The target was a DUF2218 domain-containing protein: MAKVHISQLHHTFQRALTDMVAGEAIEARTFKKDRGIVVLKQDVDYFIFKQFGFDNKTLTFDSVGLLKQLKKAIAKEFPRSNMAWIVHFEGVTLIETLSADHSPQPSLF

The starting binder was a nanobody, numbered sequentially: QLQLVESGGGLVQAGGSMRLSCAASRNIARMLLGWHRQAPGKQRELVAKIFSTVAYYADSVKGRFTISRDNTKNTVYLQMNSLKVEDTAVYYCAAVALGEEDPYWGQGTQVTVSS

Predicted starting complex, target first:
């Protein structure tokens, strides 16, 4: 678990995407941990993205689309934040097994 | 848009096998694909999903069911072996495209496992 300045959060994700292997995830949360972003690498250039807080959505992306989405999601969920909490996970098969609030709706995720 | 049509369901005895198919109306190569099921009086639940070459299974079906895809036929399959009465349900095919939020759902196919 680490703290990252918001100004470096997108770059932190960008570097992580180049180093991740399938089953690895990275989570960024606000100081209160009530809003955040989770990225899970499923396969080569295949990612599951989860956003929770002001918006709540789960999407799939390749790396290019993911980096664009992360820029928007960081702006949305961290508008007044100075720092984010970063957590790395390994051996993840389902994104919903990570510590994140979500609706109990049927899902492919 | 994307249309999904399931087929291959029916009546089968416990211990038997059955293969479900789901035909898609367009290319599925870059989609998250899956099967859900809904038994009478129960919530719809995930059975299996596949993203690229990596598949995941619910614990209740692991080792018995296999999800696969044929991108040249725009078709996803569910091979069901060692069927149990508790596998009786309507089975639904689902797909999510890159960058899209809502899954597309098929209308479902009934699988009934008799003892």
């Amino acid at each position: 678990m680490a703290k990252v300045h918001i100004s470096q959060l997108h770059h932190t994700f960008q570097r992580a995407l180049t180093d991740m292997v399938a089953g690895e995830a990275i989570e960024a949360r606000t100081f209160k941990k009530d809003r955040g972003i989770v990225v899970l690498k499923q396969d080569v250039d295949y990612f599951i993205f989860k956003q929770f807080g002001f918006d709540n959505k789960t999407l799939t992306f390749d790396s290019v689309g993911l980096l664009k989405q992360l820029k928007k999601a960081i702006a949305k969920e961290f508008p007044r934040s100075n720092m984010a909490w970063i957590v790395h996970f390994e051996g993840v098969t389902l994104i919903e097994t990570l510590s994140a609030d979500h609706s109990p709706q049927p899902s492919l995720f | 848009q994307l249309q999904l049509v399931e087929s291959g369901g029916g009546l089968v005895q416990a211990g038997g096998s059955m293969r479900l198919s789901c035909a898609a109306s367009r290319n599925i190569a870059r989609m998250l694909l899956g099967w859900h099921r809904q038994a009478p009086g129960k919530q719809r639940e995930l059975v299996a999903k596949i993203f690229s070459t990596v598949a995941y299974y619910a614990d209740s079906v692991k080792g018995r069911f296999t999800i696969s895809r044929d991108n040249t036929k725009n078709t996803v399959y569910l091979q069901m072996n060692s069927l149990k009465v508790e596998d009786t349900a309507v089975y639904y095919c689902a797909a999510v495209a890159l960058g899209e939020e809502d899954p597309y759902w098929g209308q479902g196919t009934q699988v009934t496992v008799s003892s």

All structures and binding effects described here came from computation, not measurement.

## Variant 1: positions 32, 34 and 51

The first variant combined the binder swaps L32->I, G34->Y and F51->S. L32 had rested on target L108 and F109, G34 had grazed L108, and F51 had lain against Q42 and Y46. Predicted binding was greatly reduced, and the starting design remained the running best. No reliable pose emerged, so contacts could not explain the loss.

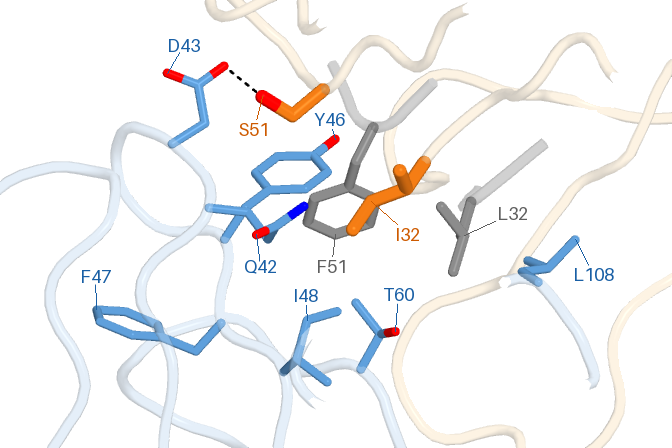
L32->I and F51->S near target Q42, Y46 and L108, with old side chains gray, new ones orange and target residues blue. In every panel, a dashed line is a polar contact in that particular model; the text follows the consensus of the predictions, so the two can differ.

## Variant 2: position 51

F51->Y added a hydroxyl to the ring lying against target Q42 and Y46. The variant ranked higher and became the running best. Tyrosine kept the same partners, so the contacts left the gain unexplained, though a hydroxyl may suit this partly polar patch.

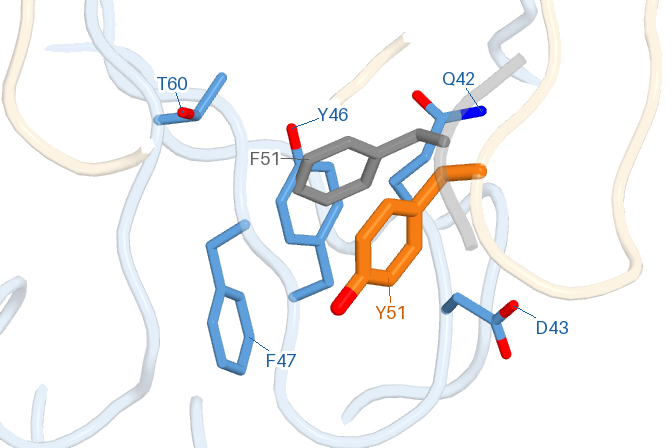
F51->Y beside target Q42 and Y46.

## Variant 3: tyrosine at 54

V54->Y enlarged a CDR2 residue that had only brushed target Q42. The swap was predicted to be damaging and was dropped. Y54 lay against target D43, while binder L32, A94 and V96 lost target L108, with A94 moving to F109. Accommodating the ring may have cost hydrophobic packing elsewhere.

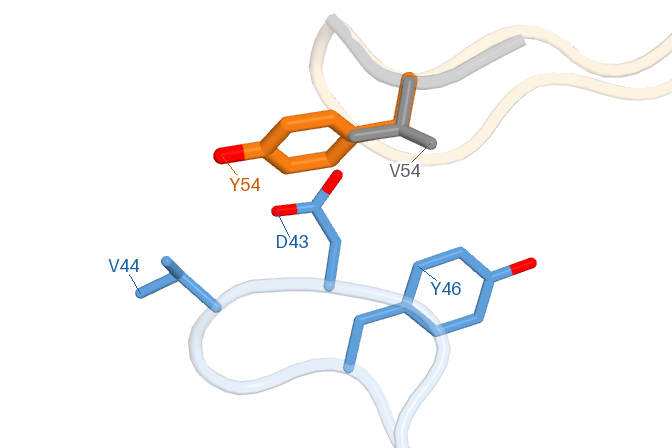
V54->Y near target D43 and Y46, with the old binder overlaid on the new pose.

## Variant 4: threonine at 54

V54->T replaced the same valine near target Q42 with a polar residue of similar shape. It ranked lower than the running best. T54 hydrogen-bonded to target D43, but binder S52 lost its bond to D43, and binder R30 its bond to the D45 backbone. The new bonds probably just displaced existing ones.

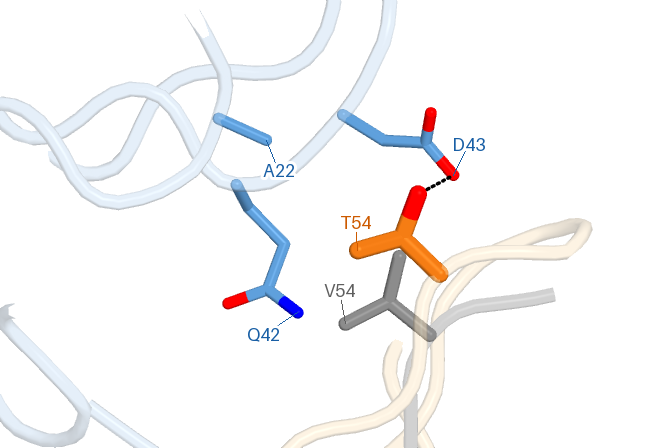
V54->T beside target Q42 and D43.

## Variant 5: positions 32, 52 and 54

L32->V and S52->R were combined with V54->Y. L32 had touched target L108 and F109 and bonded through its backbone to Y46, S52 had hydrogen-bonded to D43, and V54 had skimmed Q42. Predicted binding improved, and all three swaps were carried forward.

In a shifted pose, V32 met target Y46, T60 and F109, R52 formed a salt bridge with D45, and Y54 covered Q42, D43 and Y46. Arginine plausibly suited this acidic patch, but no swap could be credited individually. A swap unfavorable alone, V54->Y, could still belong to a favorable combination.

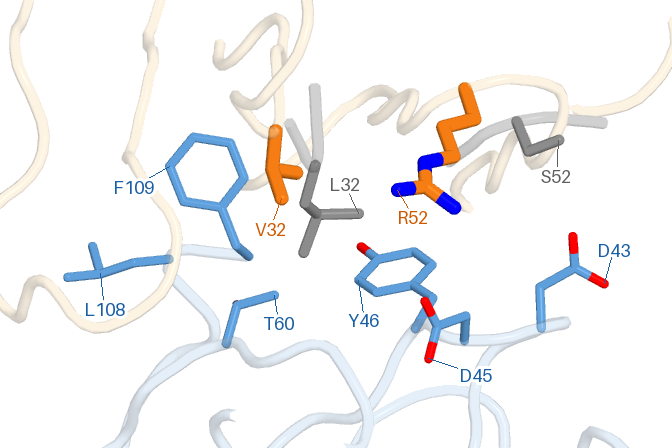
L32->V and S52->R near target D43, D45, Y46 and F109.

## Variant 6: positions 49, 53 and 99

Next came K49->S, T53->R and G99->Y. K49 had hydrogen-bonded to target Q42 and the F109 backbone, T53 had hardly reached D43, and G99 had paired backbone to backbone with T60. The variant ranked far lower and was discarded. It had no dependable pose, so the loss of lysine's long polar reach was only one possible cause.

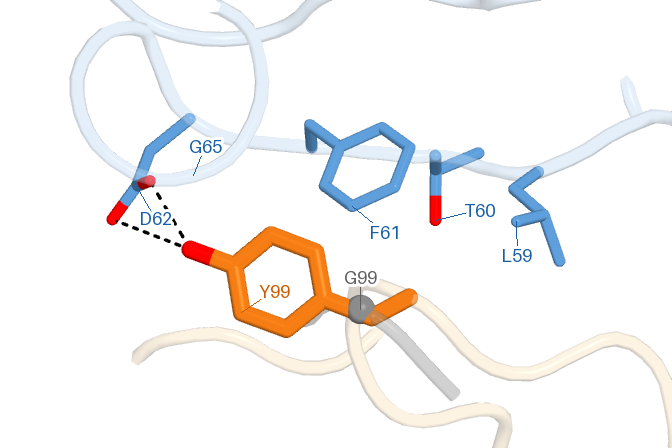
G99->Y near target T60, F61 and D62.

## Variant 7: positions 51 and 99

Y51->Q removed a ring from target Y46, and G99->W enlarged the glycine bonded to target T60. The pair was predicted to be severely damaging. W99 kept that backbone bond and added contacts with target F61, D62, V64 and G65, but Q51 made only glancing contacts. The pose shifted, and binder K49 lost its bonds to target Q42 and F109. The added surface apparently could not offset these losses.

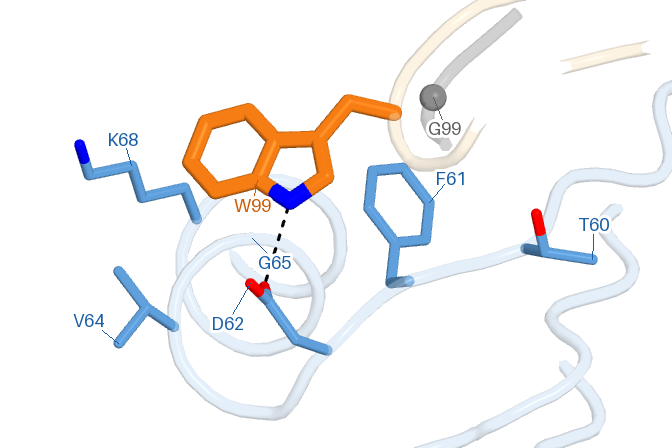
G99->W with target T60, F61, D62 and V64.

## Variant 8: positions 30, 32 and 98

This variant carried R30->L, V32->L and L98->G. R30 had formed a salt bridge with target D62, V32 had touched Y46, T60 and F109, and L98 had rested on T60 and D62. Predicted binding was sharply reduced, leaving the running best in place. The binder could not be placed reliably, perhaps because both a charge pair and nearby packing had been removed.

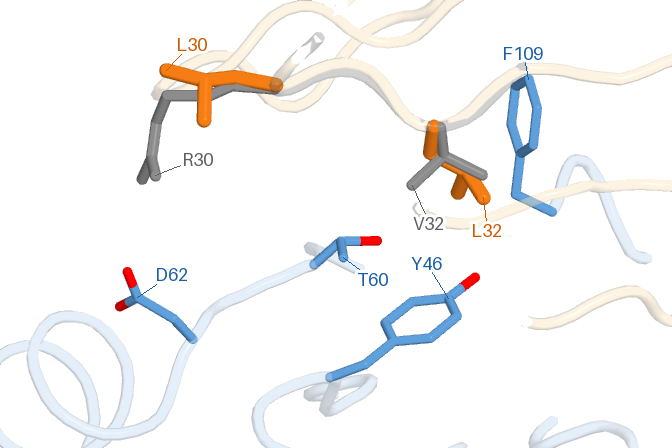
V32->L and R30->L near target Y46, T60 and D62, with the variant overlaid on the earlier pose.

## Variant 9: positions 30 and 51

R30->K shortened the partner of target D62, while Y51->Q replaced the ring on target Y46. Together they ranked far lower and were not kept. The pose moved, K30 left target D62 for Y46, and Q51 hydrogen-bonded to Q42 and touched F109. Both Y51->Q variants had shifted, suggesting that the ring helped position the binder.

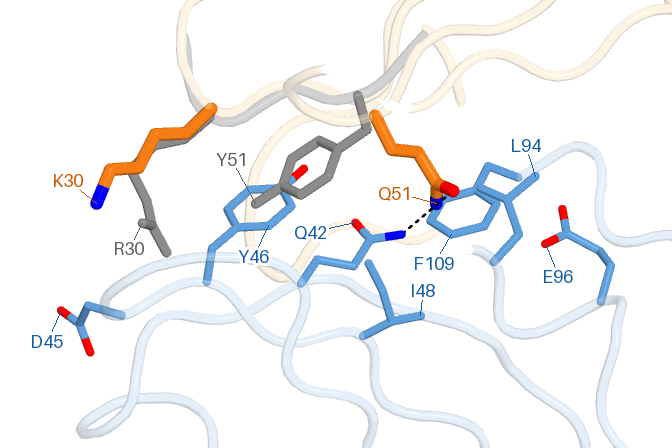
Y51->Q and R30->K near target Q42, Y46 and F109, with the old binder overlaid on the new pose.

## Variant 10: positions 34 and 96

G34->L and V96->L added hydrophobic bulk near target F109, which G34 had grazed and V96 had leaned on. They were predicted to be advantageous and entered the running best. L34 reached target L108, L96 stayed on F109, and binder H36 and L46 engaged target S107, although binder V32 lost T60 and F109. The leucines probably filled space around the target's nonpolar tail.

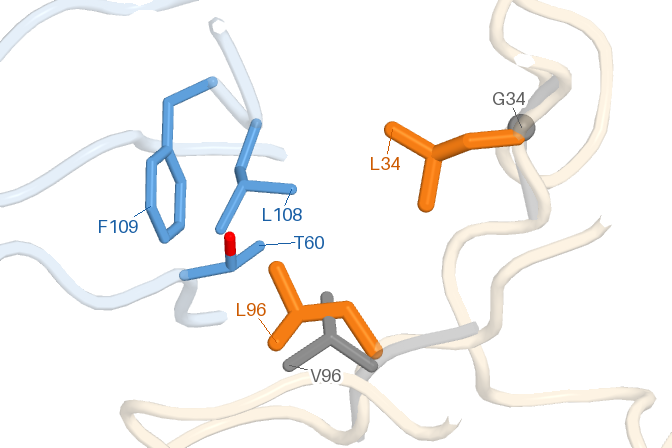
V96->L and G34->L with target L108 and F109.

## Variant 11: valine at 96

L96->V reversed one of those swaps, shortening the side chain on target F109. Predicted binding was reduced, so L96 stayed. Valine still touched F109, but this isolated comparison favored leucine, probably because its extra reach gave a closer fit.

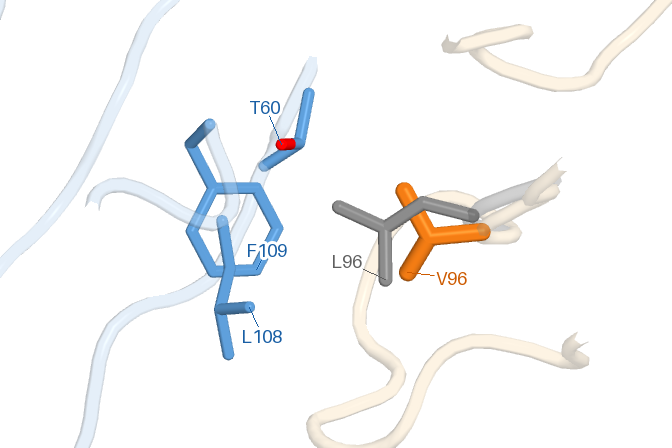
L96->V beside target L108 and F109.

## Variant 12: position 53

T53->S took a methyl group from a residue in faint contact with target D43. The swap was predicted to be tolerated, ranking about level, and the running best kept T53. Serine touched D43 just as lightly, so the methyl seemed to contribute little.

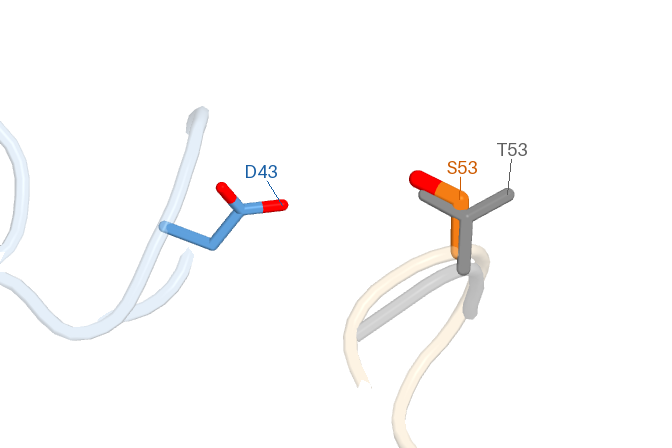
T53->S beside target D43.

## Variant 13: positions 56 and 96

Y56->D replaced a ring lying on target T93 and L94, and L96->V again shortened the partner of target F109. The variant ranked lower and was set aside. D56 found no stable contact, while V96 retained F109. A short, charged side chain likely suited L94 poorly, but L96->V was already unfavorable alone, leaving aspartate's share uncertain.

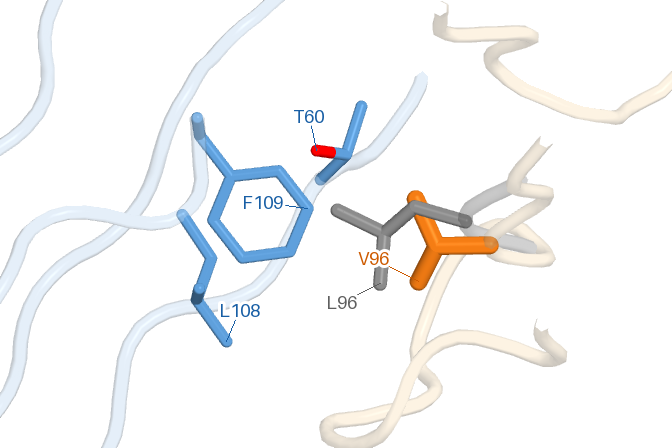
L96->V near target T60, L108 and F109.

## Variant 14: tyrosine at 96

L96->Y put an aromatic ring where leucine had met target F109. This was predicted to be damaging, and leucine was retained. Tyrosine also contacted F109, so contacts alone did not separate them. With smaller valine also ranking lower, the site appeared to prefer a medium-sized aliphatic residue.

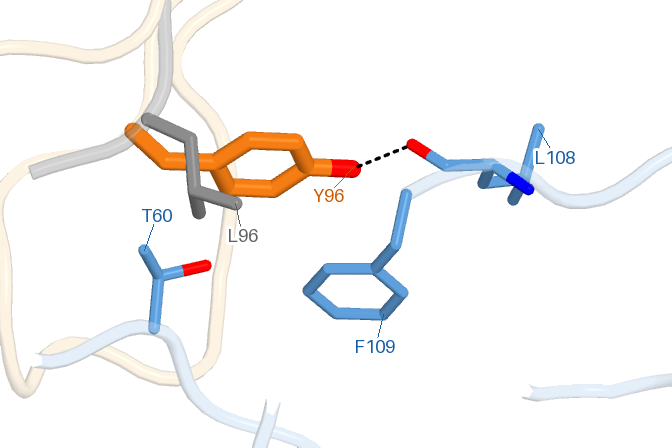
L96->Y beside target L108 and F109.

## Variant 15: positions 34, 100 and 101

L34->F came with E100->V and E101->H. L34 had rested on target L108, E100 had brushed T58 and L59, and E101 had lain along K57 and L59. Predicted binding was reduced, and the running best stood. F34 kept L108, but V100 and H101 made only marginal contacts. Removing negative charge near target K57 may have contributed.

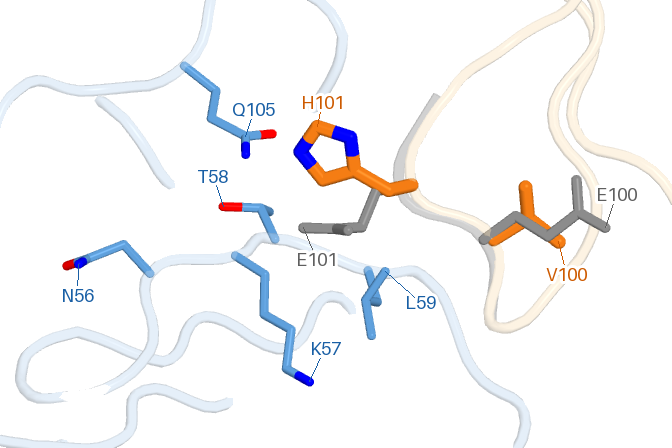
E101->H and E100->V near target K57, T58 and L59.

## Variant 16: positions 51 and 100

Y51->I changed the ring on target Y46, and E100->Y changed a residue skimming target T58 and L59. The pair ranked far below the running best. I51 touched target Q42, D43 and Y46, and Y100 remained peripheral. The binder's CDR2 backbone gained hydrogen bonds to D43, but its Y54 lost target Y46. A branched side chain may have supported this loop less well than a flat ring.

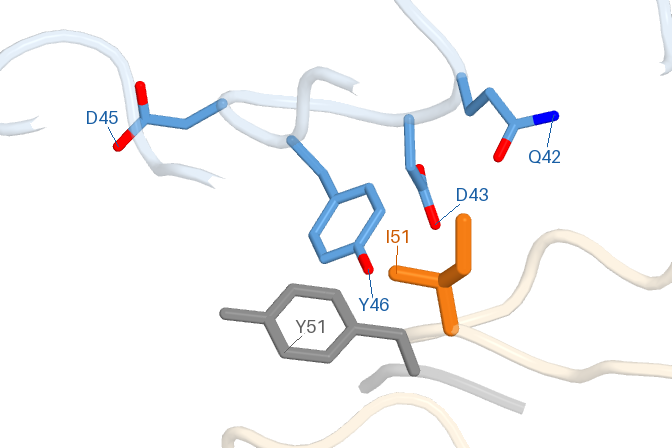
Y51->I with target Q42, D43 and Y46.

## The overall best design

Variant 10, carrying L32->V, G34->L, F51->Y, S52->R, V54->Y and V96->L, ranked far above the start and had a confidently predicted interface.

Its sequence was: QLQLVESGGGLVQAGGSMRLSCAASRNIARMVLLWHRQAPGKQRELVAKIYRTYAYYADSVKGRFTISRDNTKNTVYLQMNSLKVEDTAVYYCAALALGEEDPYWGQGTQVTVSS

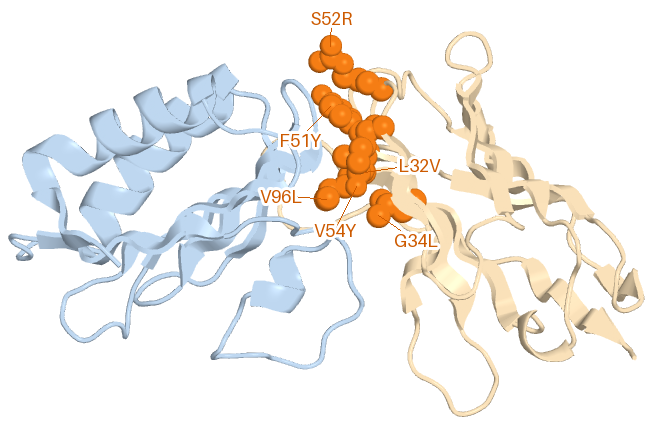
The final complex, with the target pale blue, the binder pale orange and side chains changed from the start as orange spheres.

## What the predictions favored

Around target Q42, D43, D45 and Y46, the predictions favored tyrosine at binder position 51, plus the combination of a small V32, a positive R52 and an aromatic Y54. At the target's L108 and F109, they favored aliphatic packing from binder L34 and L96, with the clearer evidence for L96. Retained binder residues completed the interface, including H36 on target S107, K49 on Q42, Y56 on T93 and L94, L98 and G99 on T60, and E101 on K57 and L59.

The predictions argued against valine or tyrosine at binder position 96, and against lone swaps to threonine or tyrosine at 54. Every variant lacking an aromatic ring at 51 ranked far lower, as did those replacing R30 or G99, although each carried other swaps too. New contacts often came at the expense of existing ones, so the favored binder held both the Y46 patch and the nonpolar tail of the target while keeping its backbone bond to T60.